A tyrosine sits partway along one helix of the target, its aromatic ring surrounded in sequence by acidic residues. The target is a plasmid stabilization system protein from Pedobacter, and the binder is a 121-residue nanobody.

Target sequence: MEYDAVFSSHVKDELQESYDWYEGKQLGLGERFLTIIERAVSTICRHPAAFSIKLNKFREYPVPKFLYVIIYEIVPDKGGVYILHVFNTYLNPKKK

Starting nanobody: QVQLQESGGGLEQPGGSLRLSCATSGVNFVILPMGWYRQAPGKQRELVATFINRRIPKYADFVEGRFTISRDNAKNTVYLQMNGLRPEDTAVYYCHARVLELSNWRFVDYWGQGTQVTVSS

Here is the predicted structure of the unmutated complex.
């Protein structure tokens, strides 16, 4: 059973900022970053309960290649996952 | 909805100046990559100036230091200061924003209606 992803307004802004930052460092790196995040979200949607709850209802999916974490919760009534944040773990360690 | 509205175009003499403005709504302006394009009659739309990573400007070669792109985050507005105007600068100038849409993981280009700049020969 594959769930649908719903994104907070934070995630759109966070991904656009991260994309621009990586693309400014090296042409094509922002595209690689987005591809990796897109794949991670797809994996969450296929296996939403694969990671345990860390705080309240929130789960963390690690994205180690870029040192990011995806914060999400499962919304079973809608058959969906709510993607709350995509954080750089180096810059935001206490939000883990 | 994303809305972009240009203003500040008009008729000017060679060597003159104009300042174009683009007011935005429906987006988080601070993080948004924005720029200016132009289209002369019978020609394709071409880049004039854009922000590479929202802060660092990049200009087309034909600008030759004559135009300056800037932004005012408090007013959600991007500007194009045009100095040393030439007849070949005559075109409709479009404000542009590129927004990531997460429904399909694609960037979507948004355009204003355009503002006419005419430089007399």
């Amino acid at each position: 059973m594959e769930y649908d992803a719903v994104f907070s307004s934070h995630v759109k802004d966070e991904l656009q900022e991260s994309y621009d930052w990586y693309e400014g460092k090296q042409l094509g790196l922002g595209e690689r970053f987005l591809t990796i995040i897109e794949r991670a979200v797809s994996t969450i949607c296929r296996h939403p309960a694969a990671f345990s709850i860390k705080l309240n209802k929130f789960r963390e999916y690690p994205v180690p290649k870029f040192l990011y974490v995806i914060i999400y919760e499962i919304v079973p009534d809608k058959g969906g996952v709510y993607i709350l944040h995509v954080f750089n773990t180096y810059l935001n360690p206490k939000k883990k | 909805q994303v809305q972009l509205q240009e203003s500040g175009g008009g008729l000017e003499q060679p060597g003159g100046s104009l300042r174009l403005s683009c007011a935005t709504s429906g987006v988080n302006f601070v993080i948004l990559p924005m720029g200016w394009y132009r289209q002369a009659p019978g020609k394709q739309r071409e880049l004039v100036a854009t922000f590479i990573n929202r802060r660092i400007p990049k200009y087309a070669d034909f600008v030759e230091g004559r135009f300056t792109i800037s932004r005012d985050n408090a007013k959600n507005t991007v500007y194009l200061q045009m100095n040393g105007l030439r007849p070949e600068d005559t075109a409709v100038y479009y404000c542009h924003a590129r927004v990531l849409e997460l429904s399909n993981w694609r960037f979507v280009d948004y355009w204003g209606q355009g503002t006419q700049v005419t430089v007399s020969s």

Every structure and binding outcome here is computed, not measured. Numbering runs sequentially along each chain, with no antibody scheme, which makes that tyrosine target Y19. Each mutant is compared with the parent, the best design so far. The first parent is the starting nanobody, which has no reliable placement on the target.

## Mutant 1

With L32I, R54Y and R98N, one in each binding loop (CDR), the predicted association seems to deteriorate. Two positive charges are removed, but neither design docks reliably, so contacts cannot explain the loss.

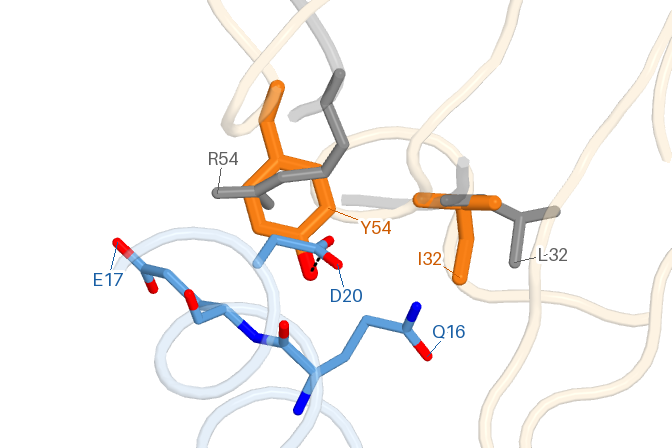
R54Y and L32I near target Q16, E17 and D20, with old side chains gray, new ones orange and target residues blue. Here and below, any dashes link polar atoms that lie close in one sampled model; the discussion ignores those that don't recur across predictions.

## Mutant 2

Next is L100S, in CDR3. Predicted verdict: a large gain. The nanobody now takes a defined position, with its S100 just grazing target L34. So faint a contact does not explain the gain, though the smaller side chain may help this version of the loop settle. L100S is carried forward.

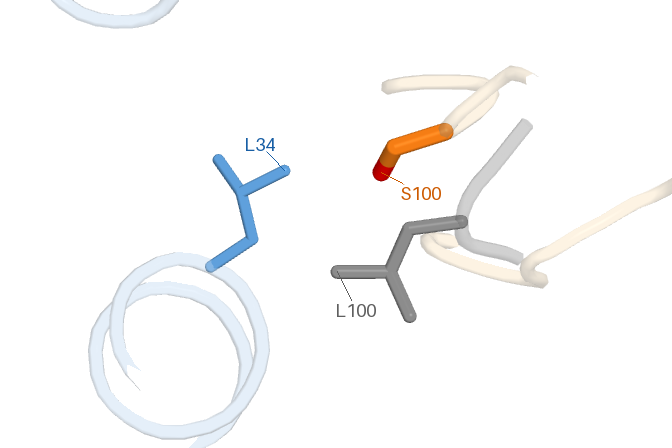
L100S beside target L34, with the old binder laid onto the new pose.

## Mutant 3

If we introduce I52L in CDR2 and R98I in CDR3, we expect much looser binding. In the parent, I52 rests against target L27 and makes a backbone hydrogen bond to target Y19, while R98 forms a salt bridge with target E31. The mutant has no dependable placement. Isoleucine cannot replace that charge pair, but either mutation could be responsible.

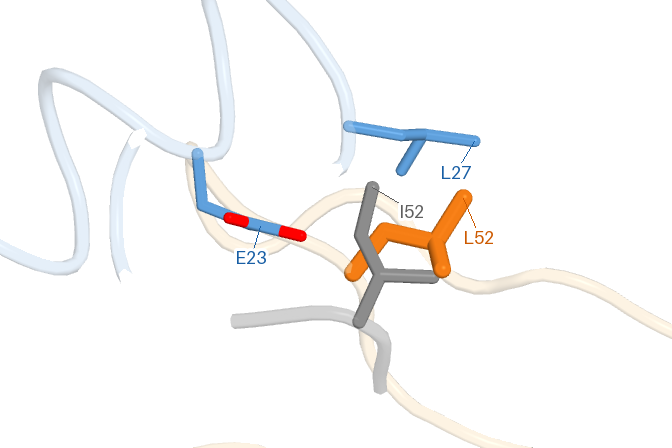
I52L near target E23 and L27, with the mutant laid onto the parent's pose.

## Mutant 4

In our computational screen, L102I with W105Y is predicted to weaken binding sharply. In the parent's CDR3, L102 lies against target F7, K12 and L15, and W105 covers target F7, L15, I37, E38 and V41. Docking becomes uncertain, perhaps because both side chains on this largely hydrophobic patch change shape at once.

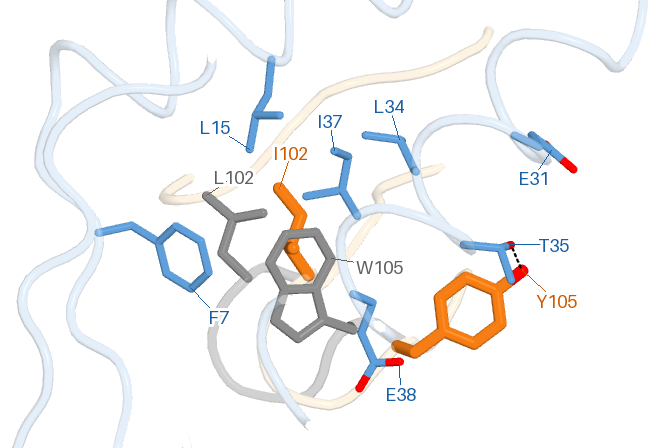
W105Y and L102I among target F7, L15, L34, I37 and E38.

## Mutant 5

With the parent as the baseline, N28E keeps predicted affinity about level. Neither side chain at this CDR1 position holds a lasting contact with the target, which may be why the added charge is tolerated. Binder L102 loses its contact with target L15 at no evident cost. The parent stays.

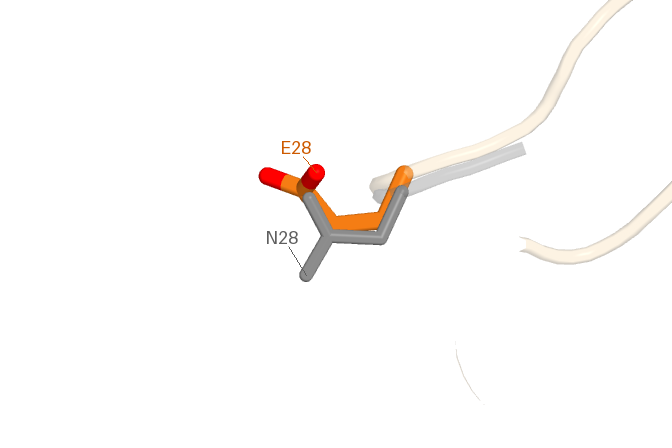
N28E, with no target residue close enough to be drawn.

## Mutant 6

Carrying I52V, L102I and W105Y, the binder is predicted to bind far worse than the parent. Valine shortens the side chain that meets target L27, while the CDR3 pair again alters the residues covering target F7 and L15. No reliable pose remains. The pair fares similarly in mutant 4, so this says little about valine.

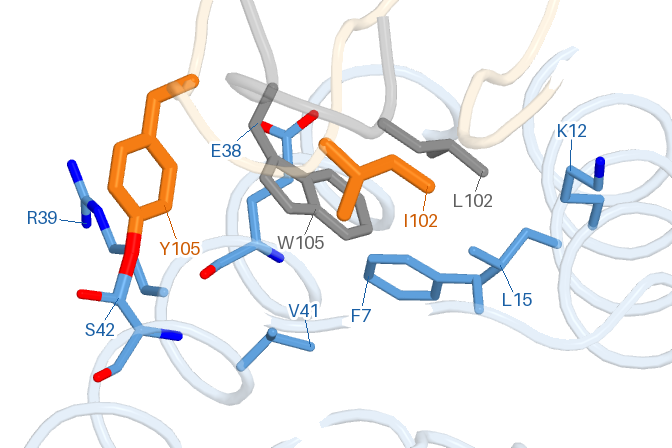
W105Y and L102I with target F7, K12, L15, E38 and V41.

## Mutant 7

With N28E and W105Y, the modelled association seems to deteriorate. Binder E28 stays free of the target. Binder Y105 keeps target E38 and reaches S42, but gives up tryptophan's hydrophobic partners F7, L15, I37 and V41. A new hydrogen bond from binder S100 to target E38 does not compensate. Since N28E alone is neutral, W105Y is the likely cause in this parent.

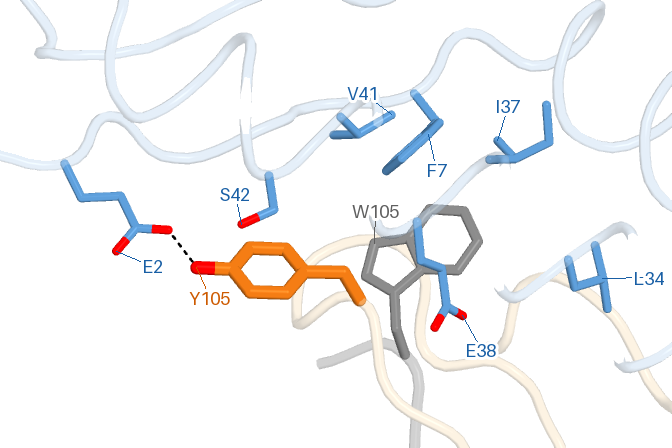
W105Y with target F7, I37, E38, V41 and S42.

## Mutant 8

Next is I52Y alone. Predicted verdict: a large loss. The parent's I52 fits against target L27 with its backbone bonded to target Y19, whereas the mutant cannot be placed with confidence. A bulky ring probably does not fit where the backbone approaches so closely.

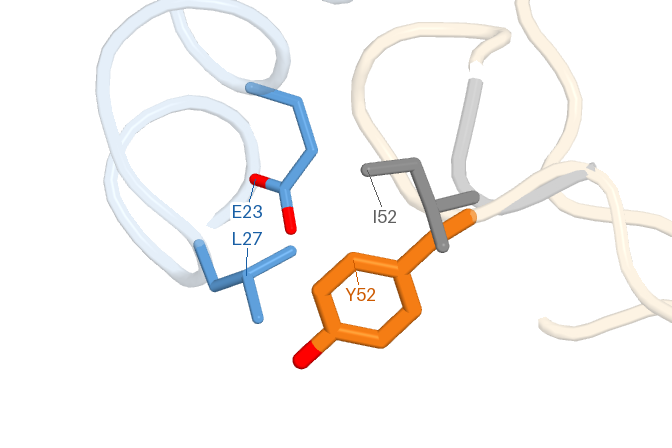
I52Y near target E23 and L27, with the mutant laid onto the parent's pose.

## Mutant 9

If we introduce N53D and R54H in CDR2, we expect much looser binding. The parent's N53 touches target Y19, D20 and E23 and hydrogen-bonds to the D20 backbone. Its R54 lies along target Q16 and forms salt bridges with E17 and D20. The mutant has no settled pose, plausibly because it adds a negative charge and removes a positive one opposite an acidic helix.

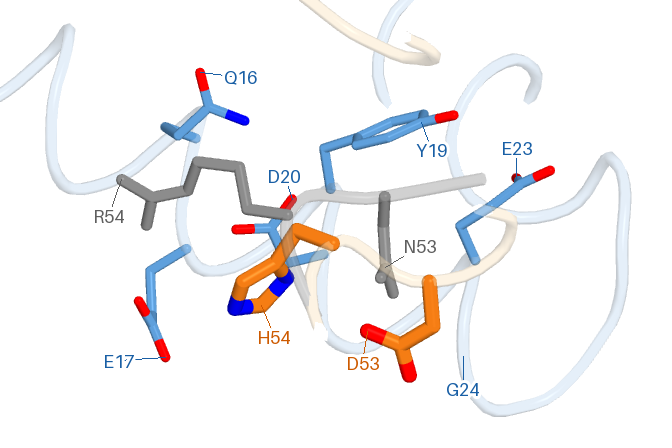
R54H and N53D, laid onto the parent's pose, near target E17, Y19, D20 and E23.

## Mutant 10

In our screen, I56N with R98V is predicted to weaken binding greatly. The parent's I56, in CDR2, sits over target G24, where the absence of a side chain allows close approach, and its R98 pairs with target E31. The placement becomes unreliable. Lost hydrophobic contact and lost charge pairing are both candidates.

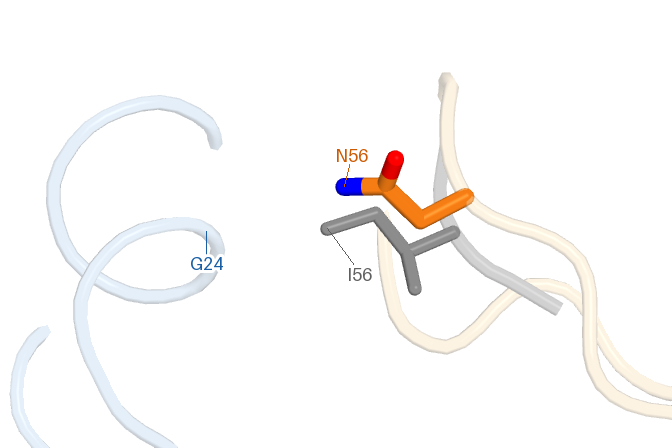
I56N beside target G24.

## Mutant 11

Against the parent, the combination of N28E, L102I and W105Y lowers predicted affinity. Binder I102 retains target F7 but loses K12 and L15, and binder Y105 moves off the hydrophobic patch to lie on target E38 and R39. The binder's E28 backbone gains a hydrogen bond to target K12, which may be why the loss is milder than in mutant 4.

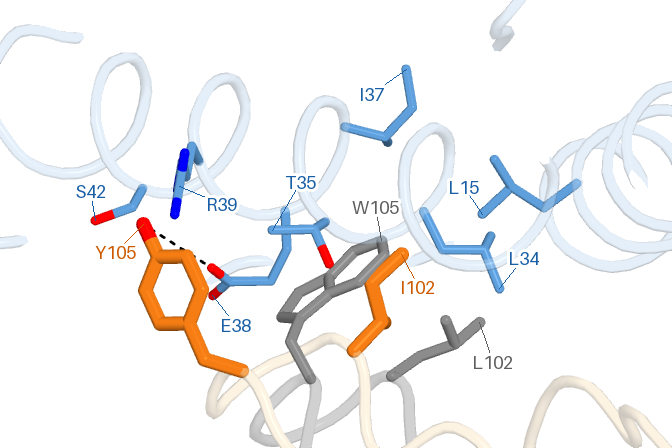
W105Y and L102I near target L15, L34, E38 and R39.

## Mutant 12

Carrying F29Y in CDR1 and S100H in CDR3, the binder is predicted to bind better than the parent. Binder position 29 still only brushes target K12, while H100 sits against target L34, which serine hardly reaches. Binder W105 loses target L15. Fuller coverage of target L34 may help, though neither mutation is isolated. Both are carried forward.

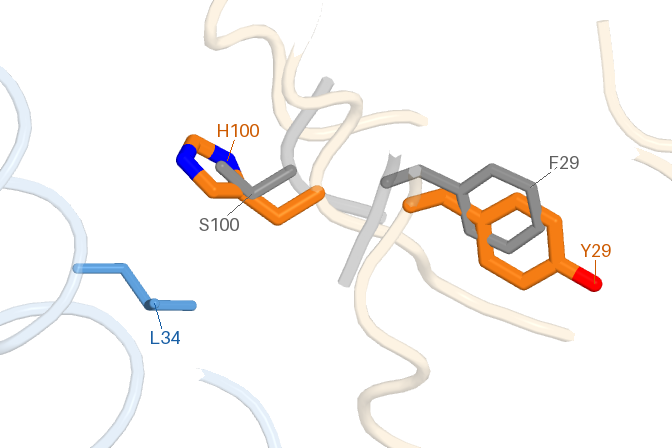
S100H and F29Y, with target L34.

## Mutant 13

With I31L, N53S and L102T, the predicted association seems to deteriorate. Binder position 31 keeps its backbone hydrogen bond to target Q16. The shorter S53 still touches target D20 but loses Y19 and the hydrogen bond to the D20 backbone. Binder T102 only skims target F7 and L15, where leucine leans on K12 and L15. Either thinned contact could explain the loss.

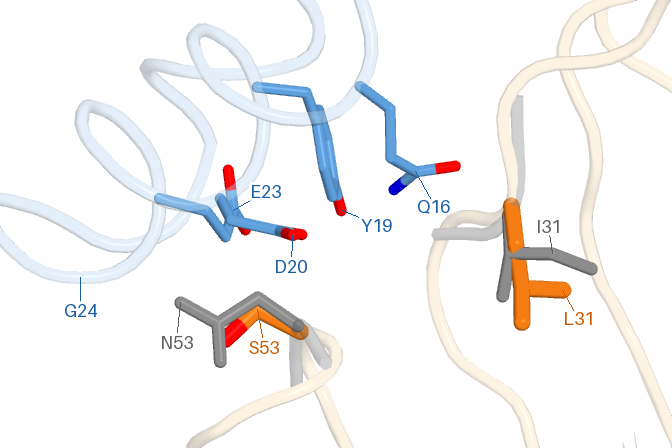
N53S and I31L near target Q16, Y19 and D20.

## Mutant 14

Next is F107Y, in CDR3. Predicted verdict: a loss. Phenylalanine rests on target E31 and L34, whereas tyrosine keeps only a faint touch on E31. Binder I52 loses target Y19 and L27, and N53 also loses Y19. New contacts from binder Y29, V30 and N53 to target K12, L34 and E23, respectively, do not make up for this. The added hydroxyl appears to shift the whole interface.

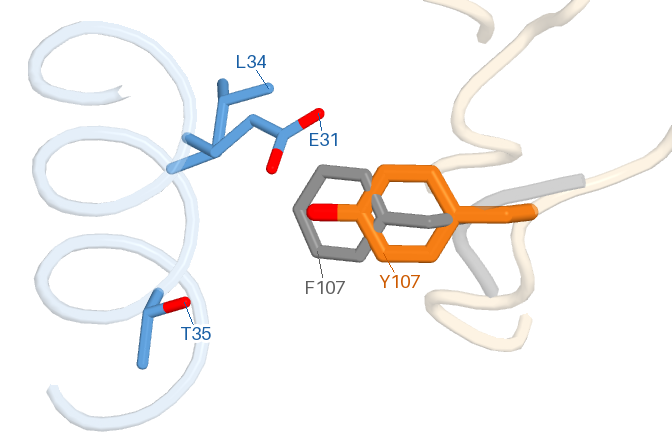
F107Y beside target E31, L34 and T35.

## Mutant 15

If we introduce Y29F, L32F and F107V, we expect much looser binding. Binder position 29 remains marginal. The parent's L32 nestles against target Y19 and E31, which the larger F32 merely grazes, and V107 loses steady contact altogether. Binder I52 gains target E23 and H100 bonds to target E31, but the I31 bond to target Q16 and the R98 salt bridge disappear. Poor size matching at 32 and 107 is a plausible cause.

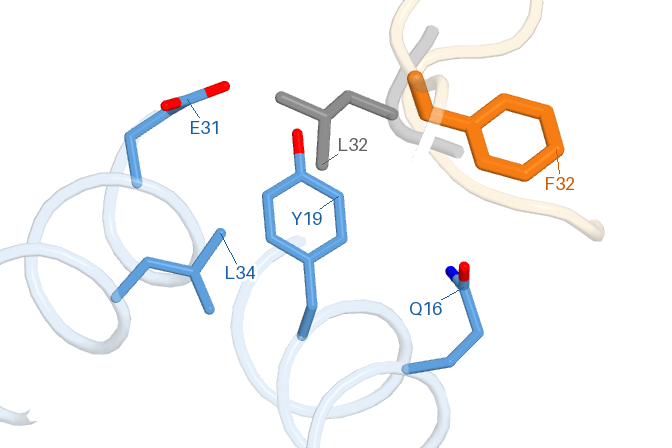
L32F among target Q16, Y19, E31 and L34.

## Mutant 16

In our screen, Y29T with I52L is predicted to weaken binding. Binder T29 only brushes target K12 and Q16. Binder L52 keeps the backbone bond to target Y19 but loses L27, and a new salt bridge from binder R55 to target D20 does not rescue the mutant. Position 52 may prefer branching close to the backbone, although Y29T could contribute.

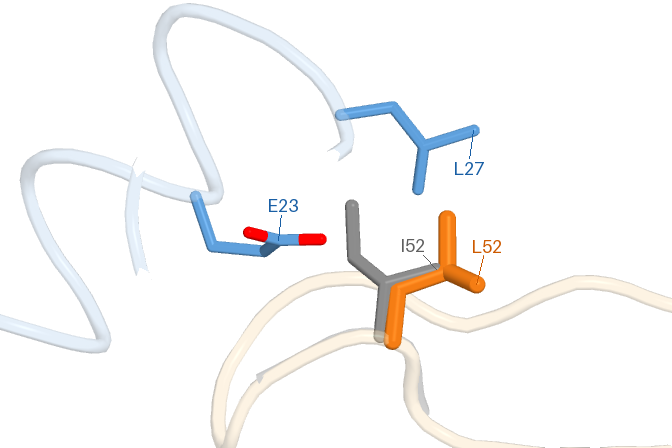
I52L beside target E23 and L27.

## Mutant 17

With the parent as the baseline, the combination of I52V, H100L and W105Y raises predicted affinity. Binder V52 keeps target Y19 and L27 and adds E23, while L100 takes over histidine's contact with target L34. Binder Y105 gives up target I37 and V41, retains F7 and E38, and both touches L34 and hydrogen-bonds to its backbone. Binder R98 also settles against target E31.

All three are carried forward, and none can take sole credit. W105Y accompanies losses earlier, and removing L100 helps in mutant 2, so their effects seem to depend on the surrounding sequence.

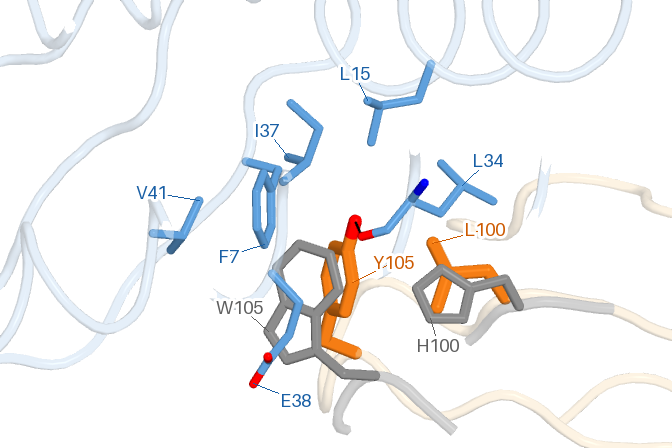
W105Y and H100L with target F7, L34, I37 and E38.

## Mutant 18

Carrying I31N and L32W in CDR1, the binder is predicted to bind far worse than the parent. The parent's I31 backbone bonds to target Q16, and its L32 fits among target Y19, E31 and L34. No trustworthy pose survives. Tryptophan may overfill that space, consistent with mutant 15, but I31N cannot be excluded.

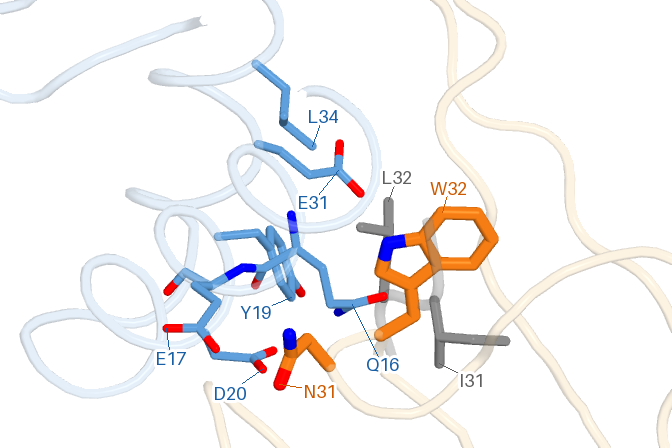
L32W and I31N, laid onto the parent's pose, near target Q16, Y19, E31 and L34.

## Mutant 19

With I31H, L100V and Y105D, the modelled association seems to deteriorate severely. In the parent these positions engage target Q16, L34, F7 and E38, while the mutant has no clear placement. Aspartate removes the aromatic ring and would bring a negative charge near target E38, a likely penalty that cannot be separated from the other two mutations.

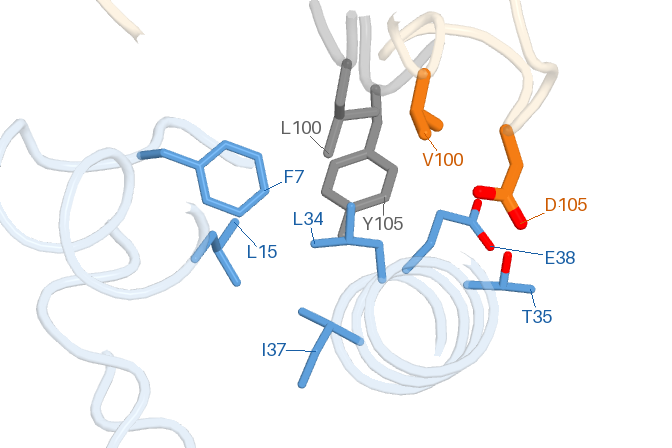
Y105D and L100V, laid onto the parent's pose, near target F7, L34 and E38.

## What the target wants

The best design is mutant 17: QVQLQESGGGLEQPGGSLRLSCATSGVNYVILPMGWYRQAPGKQRELVATFVNRRIPKYADFVEGRFTISRDNAKNTVYLQMNGLRPEDTAVYYCHARVLELSNYRFVDYWGQGTQVTVSS

It differs from the start by F29Y, I52V and W105Y, with position 100 back at leucine. Its interface is modelled with confidence, and it is predicted to bind far better than the start.

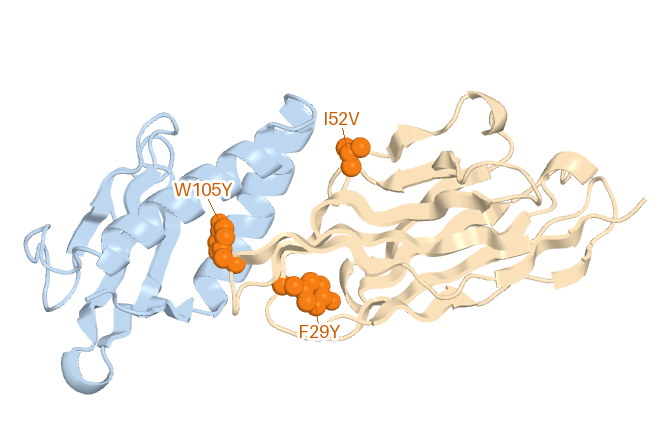
The final complex, with the target pale blue, the binder pale orange and side chains that differ from the start as orange spheres.

Along the target's Y19 helix, the predictions favor a compact, beta-branched residue at binder position 52, reaching target L27, followed by N53 and a positive R54 to engage target D20. Binder I56 covers target G24. In CDR1, V30 meets target L15 and Q16, the I31 backbone bonds to Q16, and a medium-sized L32 spans target Y19, E31 and L34.

In CDR3, they favor a positive R98 opposite target E31 and an unsubstituted F107 ring against target E31 and L34. Leucine or histidine at 100 can cover target L34, L102 lies along target K12, and an aromatic residue at 105 meets target F7 and E38. Whether tyrosine serves there in place of tryptophan depends on the other mutations.

The predictions disfavor tyrosine at binder positions 52 and 107, each tested alone. Combined mutants also argue, less directly, against large rings at 32, acidic residues at 53 or 105, and replacing R54, R98 or L102.